The target is a HicB-like antitoxin of toxin-antitoxin system domain-containing protein.

Target sequence: MTKLRYPVLVSPLLPEDGGGFLATVPDLPGCMSDGETPQDAISNVQDAIESWIEAAHDVGRDISQPSLQAALG

Starting nanobody, numbered sequentially along the chain: DVQLQESGGGSVQAGGSLTLSCTASGLFIRLFSMGWYRQAPGKERELIATITSDGEGYYKDSVQGRFIITRDNTGDNTKSTVTLQMNRLKPEDTAVYYCNTIGGSPSYRTWGQGTRVTVSS

Backbone model:
């Protein structure tokens, strides 16, 4: 599996949404995770990224490069 | 928690059609891509089709042109229905079919019991 440096957006969830924090990956639409703390959400989203990329490969979907990686390199 | 229920399986002759349904529920279910997997006897589970939250489908080569994945996100924000229209079925399509989320953490990737499809020569 690719070791990736995708930017992650972490946002607090409203109490009606169960509280905690949501981590999303703007460069990988639909890739997300949550956690009780921002750190938990960031940690959990790494597994989500790996799953997303594996699925994309399996069905021939193009995989966007990480925005920061493309800018730097 | 995510809950998934597959239905619509059955037995058909080669060349026939079936429509599978997946009722999914969960807090952010509509934001995930969803996928259909299948597991033939003695084989590993394989991903055969995905659909984005916006309804764009992607397919493994073995089903491209024969299967159509669609999605209905109307109504309750915590529910999504994903459909797999299977046409020109072949005996090689015989498997148990499962739906699941794509790109979520393990708490979002739960397996249902699946729905069995048998295609006779």
């Amino acid at each position: 599996m690719t070791k990736l440096r995708y930017p992650v957006l972490v946002s607090p969830l409203l109490p009606e949404d169960g509280g905690g924090f949501l981590a999303t990956v703007p460069d990988l639409p639909g890739c997300m995770s949550d956690g009780e703390t921002p750190q938990d959400a960031i940690s959990n989203v790494q597994d989500a990224i790996e799953s997303w990329i594996e699925a994309a490969h399996d069905v021939g979907r193009d995989i966007s490069q990480p925005s920061l990686q493309a800018a730097l390199g | 928690d995510v809950q998934l229920q597959e239905s619509g399986g059955g037995s058909v002759q080669a060349g026939g059609s079936l429509t599978l349904s997946c009722t999914a529920s969960g807090l952010f279910i509509r934001l995930f891509s969803m996928g259909w997997y299948r597991q033939a006897p003695g084989k590993e589970r394989e991903l055969i089709a995905t659909i984005t939250s916006d309804g764009e489908g992607y397919y493994k080569d073995s089903v491209q042109g024969r299967f159509i994945i669609t999605r209905d996100n109307t109504g309750d924000n915590t529910k999504s229905t994903v459909t797999l229209q299977m046409n020109r079925l072949k005996p090689e399509d015989t498997a148990v079919y499962y739906c699941n989320t794509i790109g979520g953490s393990p708490s979002y990737r739960t397996w249902g019991q699946g729905t069995r499809v048998t295609v006779s020569s």

Every structure and outcome below is a computed view of the interface, not a laboratory measurement.

## Design 1: G104Q

G104Q, in the binder's CDR3, leaves predicted binding essentially unchanged. Like glycine, glutamine only grazes target Met32, Ala48 and Ser51. Binder Pro106 gains packing on target Asp47 and Ser51, while binder Tyr108 trades target Asp34 for Asn44. The starting design is kept.

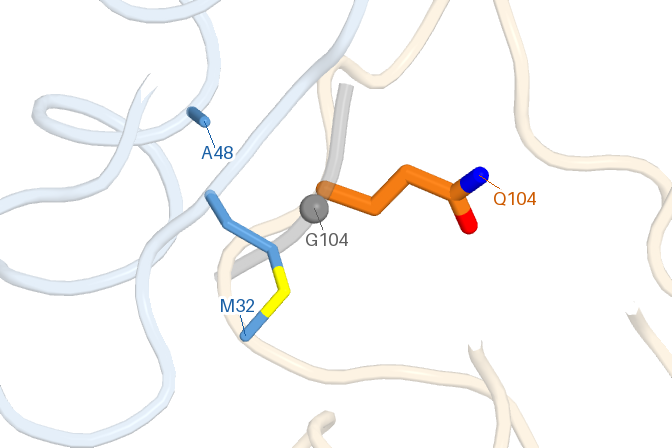
G104Q, with the old residue in gray, the new in orange, and target Met32 and Ala48 in blue. Only one of the repeated predictions is pictured each time, with dashes for its possible hydrogen bonds; the text counts only contacts that most of the models share.

## Design 2: Y58F/G103M

Computed binding goes down with Y58F/G103M. Beforehand, binder Tyr58 (CDR2) rests on target Val59 and Arg61, and binder Gly103 (CDR3) shares a backbone hydrogen bond with target strand residue Met32. The variant cannot be placed reliably, so contacts cannot identify the cause.

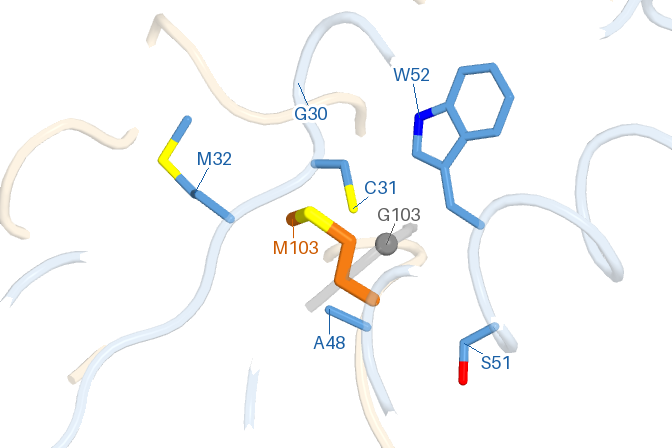
G103M with target Gly30, Cys31, Met32 and Trp52.

## Design 3: G104R

With G104R, predicted binding stays about the same. Arginine also makes only glancing contact, suggesting that this position has room but little to grip. Binder Ile102 and Pro106 gain packing on the target helix, while binder Tyr108 leaves target Asp34. The substitution is not kept.

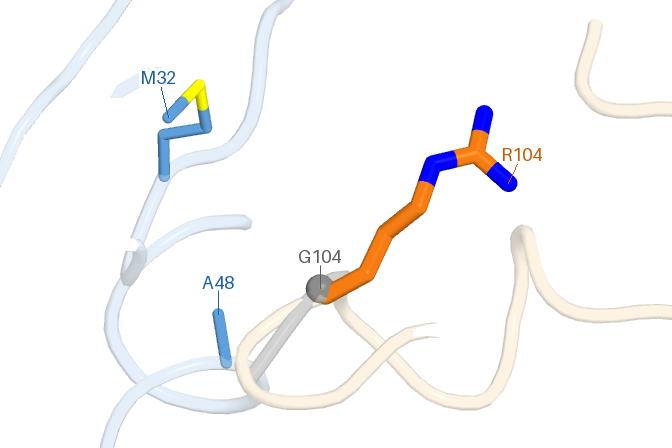
G104R beside target Met32 and Ala48.

## Design 4: I102L/Y108F

The CDR3 pair I102L/Y108F reduces predicted binding. Leucine preserves the contact with target Ala55. Phenylalanine lies against target Ser33 and Asp34 but lacks tyrosine's hydroxyl, and the hydrogen bond to Asp34 disappears. Either that loss or leucine's different branching could be responsible.

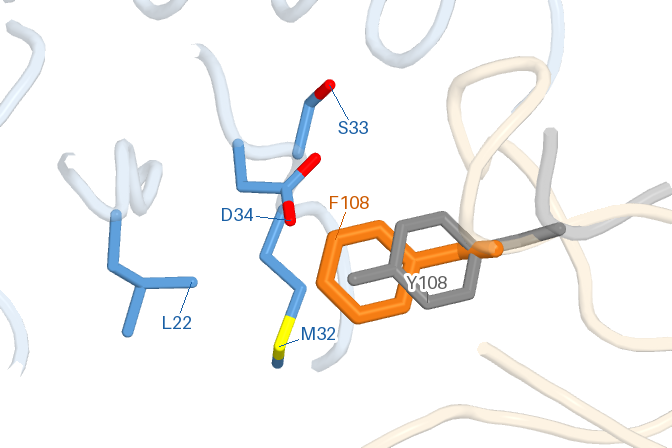
Y108F with target Leu22, Met32, Ser33 and Asp34.

## Design 5: S33N

S33N, in CDR1, improves predicted binding and gives the best design so far. Serine only brushes the target loops at Pro29, Gly30 and Arg61, whereas asparagine hydrogen-bonds to the Pro29 backbone, probably because its amide reaches farther. Binder Pro106 also gains contact with target Asp47.

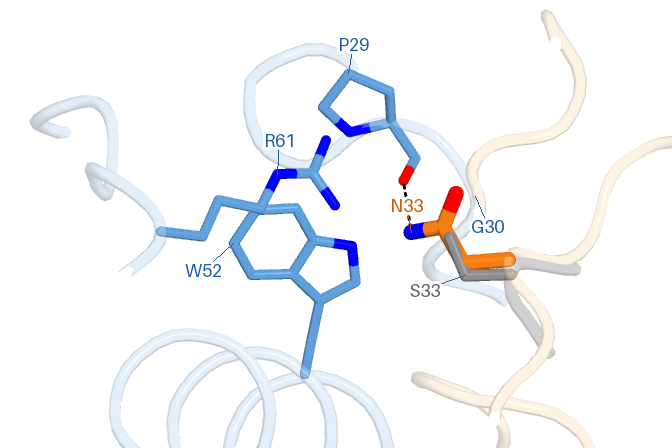
S33N among target Pro29, Gly30, Trp52 and Arg61.

## Design 6: G103N/S105A

Adding G103N/S105A to the S33N design lowers computed binding. Both original CDR3 residues make backbone hydrogen bonds with target Met32, and both bonds are lost. Asparagine instead bonds to the target Gly30 backbone and touches Cys31, while alanine finds no stable partner. The loop appears to loosen from the target strand.

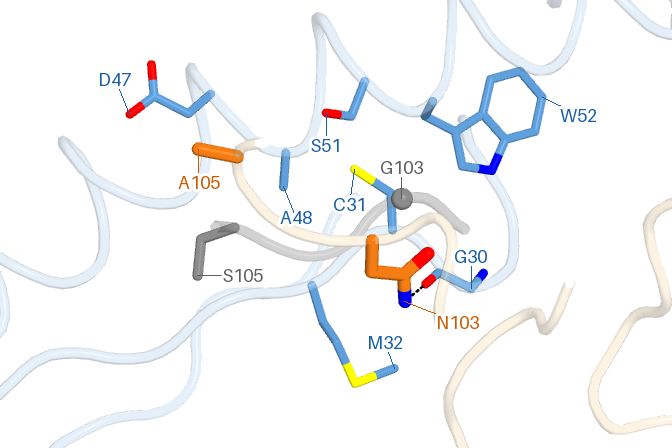
G103N/S105A with target Gly30, Cys31, Met32 and Asp47.

## Design 7: F32S/N33S

Predicted binding is sharply reduced by F32S/N33S. These CDR1 positions previously engage target Met32 and Pro29; the variant has no reliable modelled placement. Because N33S merely restores the starting residue, the result points to F32S, plausibly because a small polar side chain cannot cover methionine.

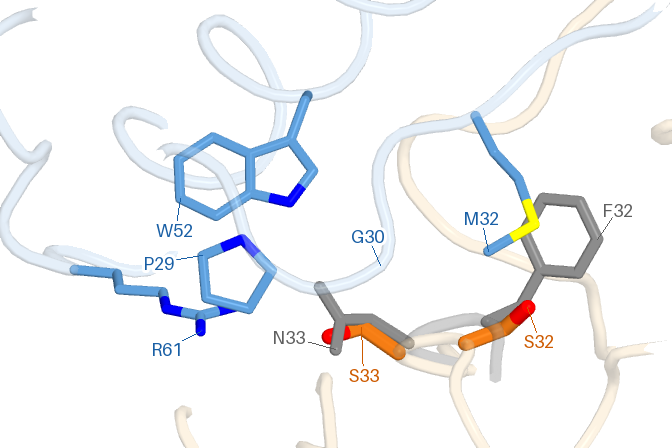
F32S/N33S with target Pro29, Gly30 and Met32.

## Design 8: F28L/N33P

With F28L/N33P in CDR1, computed binding goes down. Binder Phe28 spans target Leu13, Leu22 and Met32, but leucine reaches only Leu13. Proline touches target Gly30 and cannot donate the hydrogen bond to Pro29. Binder Ser105 and Pro106 also lose contacts, so the disturbance extends into CDR3.

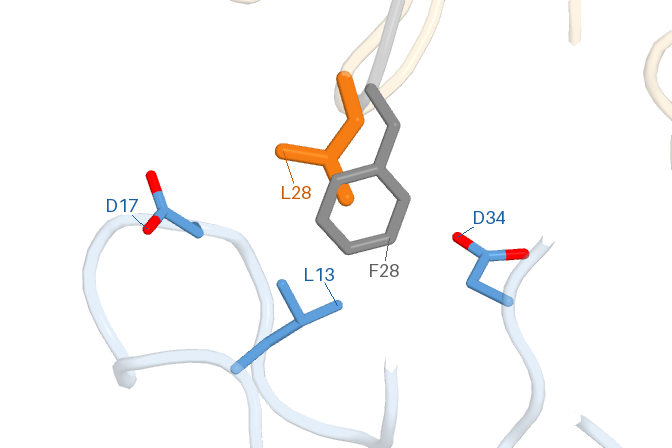
F28L near target Leu13, Asp17 and Asp34, with the old binder laid onto the new pose.

## Design 9: Y59M/G103Y/G104N/S105N

Together, Y59M/G103Y/G104N/S105N reduce predicted binding. Binder position 59 (CDR2) remains peripheral. Binder Tyr103 bonds to the target Gly30 backbone and lies against Cys31 and Ala48, and binder Asn104 bonds to target Ser51. These gains may not repay the lost backbone pairing of binder positions 103 and 105 with target Met32.

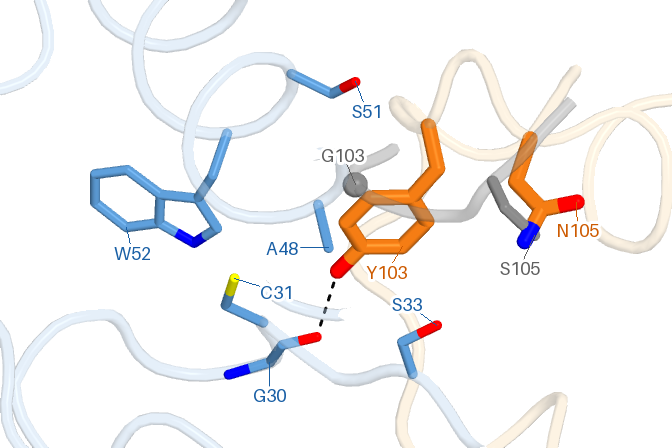
G103Y/S105N near target Gly30, Cys31, Ser33 and Ala48, with the old binder superimposed on the new pose.

## Design 10: F28L/S105K

Computed binding falls with F28L/S105K. Lysine forms a salt bridge with target Asp34 and touches Asn44, but gives up serine's backbone bond to Met32. Binder Leu28 now reaches only target Leu22. Poorer coverage of this hydrophobic patch would also fit design 8, although F28L is never tested alone.

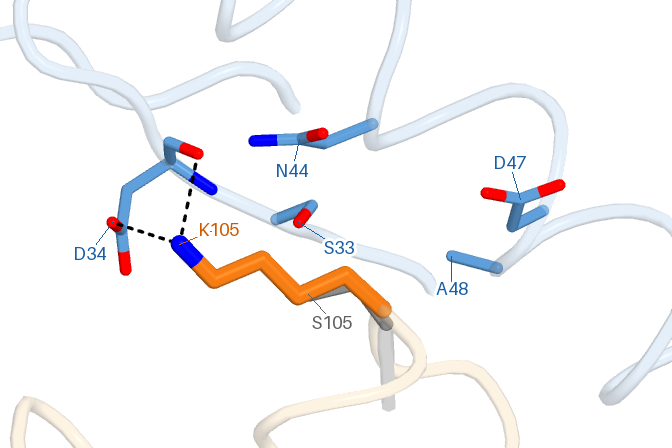
S105K with target Ser33, Asp34 and Asn44.

## Design 11: F32E

F32E reduces predicted binding. Glutamate still lies against target Met32, but a carboxylate is probably a poorer neighbor for methionine than an aromatic ring. Binder Ser105 also loses its hold on target Met32 and Ser33.

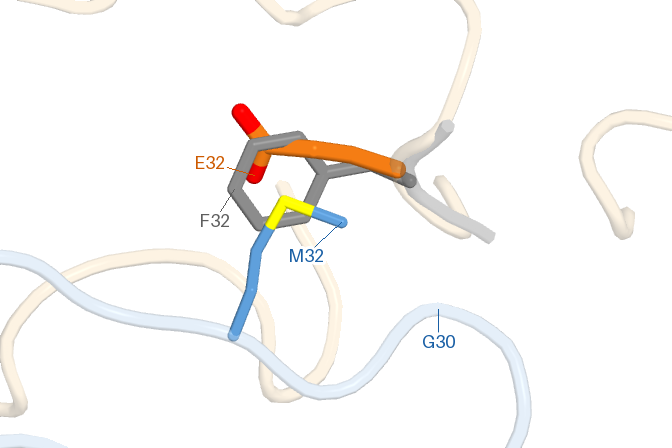
F32E beside target Gly30 and Met32.

## Design 12: T52W/S105W

Predicted binding is about level after T52W/S105W, and the pair is not retained. In CDR2, threonine scarcely reaches target Arg61, whereas tryptophan covers target Trp52, Ala55, Ala56 and Arg61. Binder Trp105 spreads across target Leu22 and Met32 to Asp34, hydrogen-bonding to the last. Losses elsewhere, including the hydrogen bonds of binder Gly103 and Tyr108, may cancel these gains.

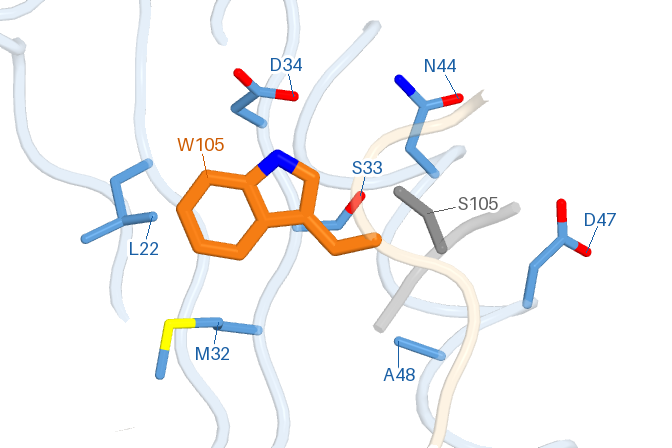
S105W with target Leu22, Met32, Ser33 and Asp34.

## Design 13: T52I/G104K

T52I/G104K brings computed binding down. Both positions make only marginal contact before and after, so the cost may be indirect. Binder Ser105 disengages from target Met32 and Ser33, and binder Tyr108 loses its hydrogen bond to target Asp34.

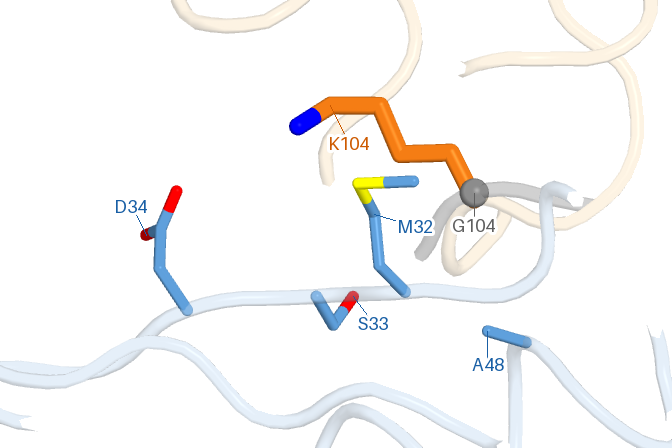
G104K near target Met32, Ser33, Asp34 and Ala48.

## Design 14: I102Y

Predicted binding is reduced by I102Y. Tyrosine keeps the contact with target Ala55, adds Trp52 and hydrogen-bonds to Arg61, so its own contacts do not explain the decline. The larger ring may shift CDR3, since binder Ser105 exchanges its backbone bond to target Met32 for a bond to Ser33.

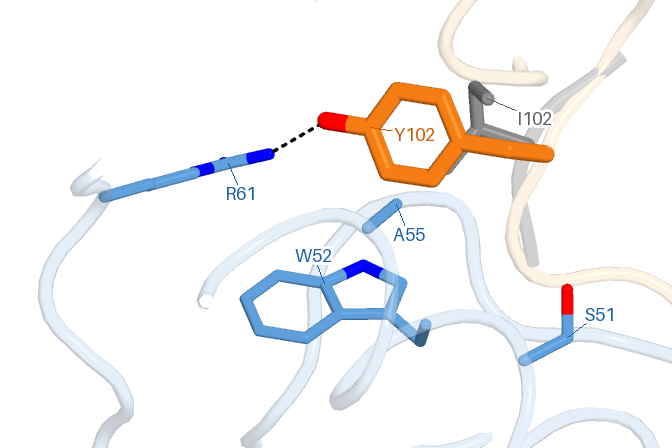
I102Y with target Ser51, Trp52, Ala55 and Arg61.

## Design 15: N33F/T50Y

N33F/T50Y leaves computed binding roughly unchanged, and the S33N design remains the best so far. Phenylalanine replaces the hydrogen bond to target Pro29 with packing on Pro29 and Trp52. In CDR2, tyrosine extends threonine's contact with target Val59 to Ala55, Ala56 and Arg61, hydrogen-bonding to the arginine. The new contacts may simply offset the lost bond.

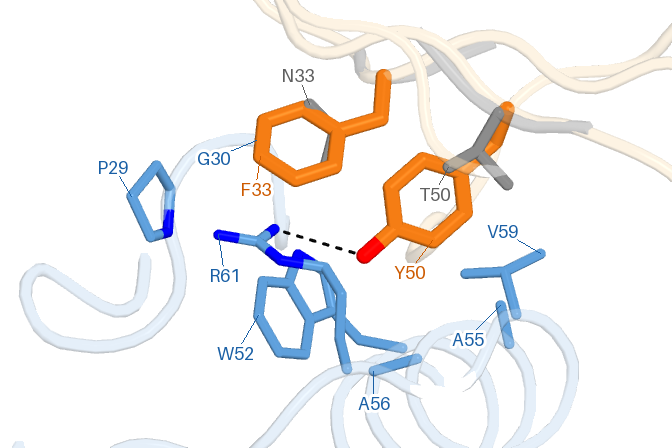
N33F/T50Y with target Pro29, Trp52, Ala55, Val59 and Arg61.

## Design 16: G104Q/P106R

With G104Q/P106R, computed binding goes up, and both substitutions are carried forward. Binder Pro106 only rests on target Asp47. Arginine lies along Asp47 and Ser51, bonds to Asp47 through its backbone, and forms salt bridges with Asp47, Glu50 and Glu54 on the target helix. Binder Ser105 moves from the target strand to Asp47. Gln104 of the binder remains marginal and is neutral alone in design 1, so charge complementarity at position 106 is the likely source of the gain.

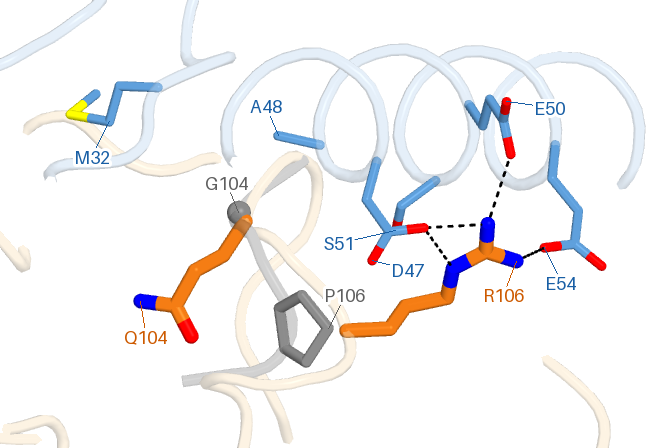
G104Q/P106R with target Asp47, Glu50, Ser51 and Glu54.

## Design 17: F32L/N33P

On this background, F32L/N33P reduces predicted binding. Leucine maintains phenylalanine's contact with target Met32, while proline again swaps the hydrogen bond to target Pro29 for contact with Gly30. The missing bond is a plausible cause, though neither substitution is isolated.

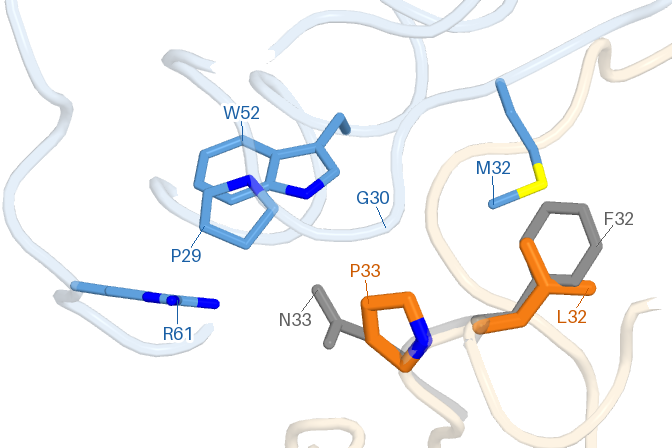
F32L/N33P with target Pro29, Gly30 and Met32.

## Design 18: F32L/S105P/Y108G/R109Q

Predicted binding is improved by F32L/S105P/Y108G/R109Q, and all are kept. Proline replaces serine's hydrogen bond to target Asp47 with packing against Ser33, Asn44, Asp47 and Ala48, between strand and helix. The backbone of binder Ser107 now bonds to target Asp47, and binder Leu32 still covers target Met32. Binder positions 108 and 109 disengage, giving up a hydrogen bond to target Asn44 and a slight contact with Ser51. Proline may both fill the gap and stiffen CDR3, but its contribution cannot be separated from the others.

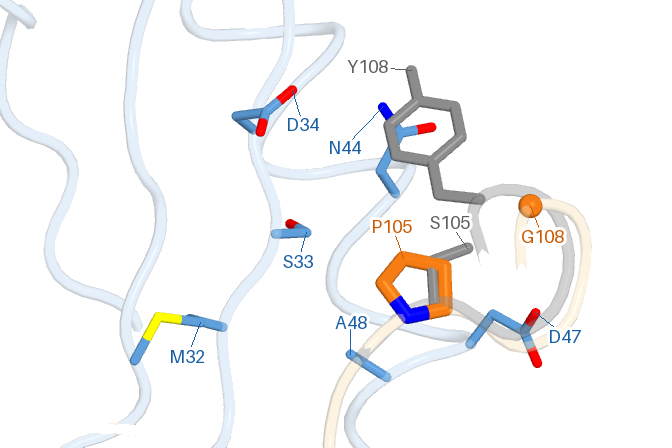
S105P/Y108G with target Ser33, Asn44, Asp47 and Ala48.

## Final design and target preferences

Design 18 is the best overall and carries F32L/S33N/G104Q/S105P/P106R/Y108G/R109Q. Its predicted binding is greatly improved over the start, with moderate confidence in the modelled interface.

Final sequence: DVQLQESGGGSVQAGGSLTLSCTASGLFIRLLNMGWYRQAPGKERELIATITSDGEGYYKDSVQGRFIITRDNTGDNTKSTVTLQMNRLKPEDTAVYYCNTIGQPRSGQTWGQGTRVTVSS

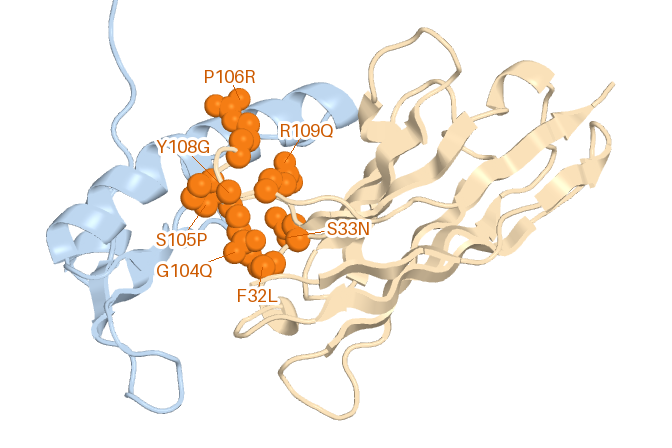
The final complex, with the target in pale blue, the binder in pale orange and side chains that differ from the start as orange spheres.

In CDR1, the predictions favor hydrophobic cover for target Leu13, Leu22 and Met32, supplied by binder Phe28 and leucine or phenylalanine at position 32. Binder Asn33 adds a hydrogen bond to the target Pro29 backbone.

In CDR3, they favor Ile102 against target Ala55, Gly103 paired with the target Met32 backbone, and Arg106 facing the target's acidic helix. Proline suits binder position 105 in the final combination, while position 104 tolerates glutamine or arginine. Binder Leu47, Thr50 and Tyr58 complete the interface around target Val59.

The predictions disfavor serine or glutamate at binder position 32 and tyrosine at 102. Every design with F28L, N33P or a replacement for Gly103 also has reduced predicted binding, though always alongside other substitutions. Large aromatic residues that add contacts bring no net computed gain here, so matching the target's local charge and backbone hydrogen bonding appears more useful than adding bulk.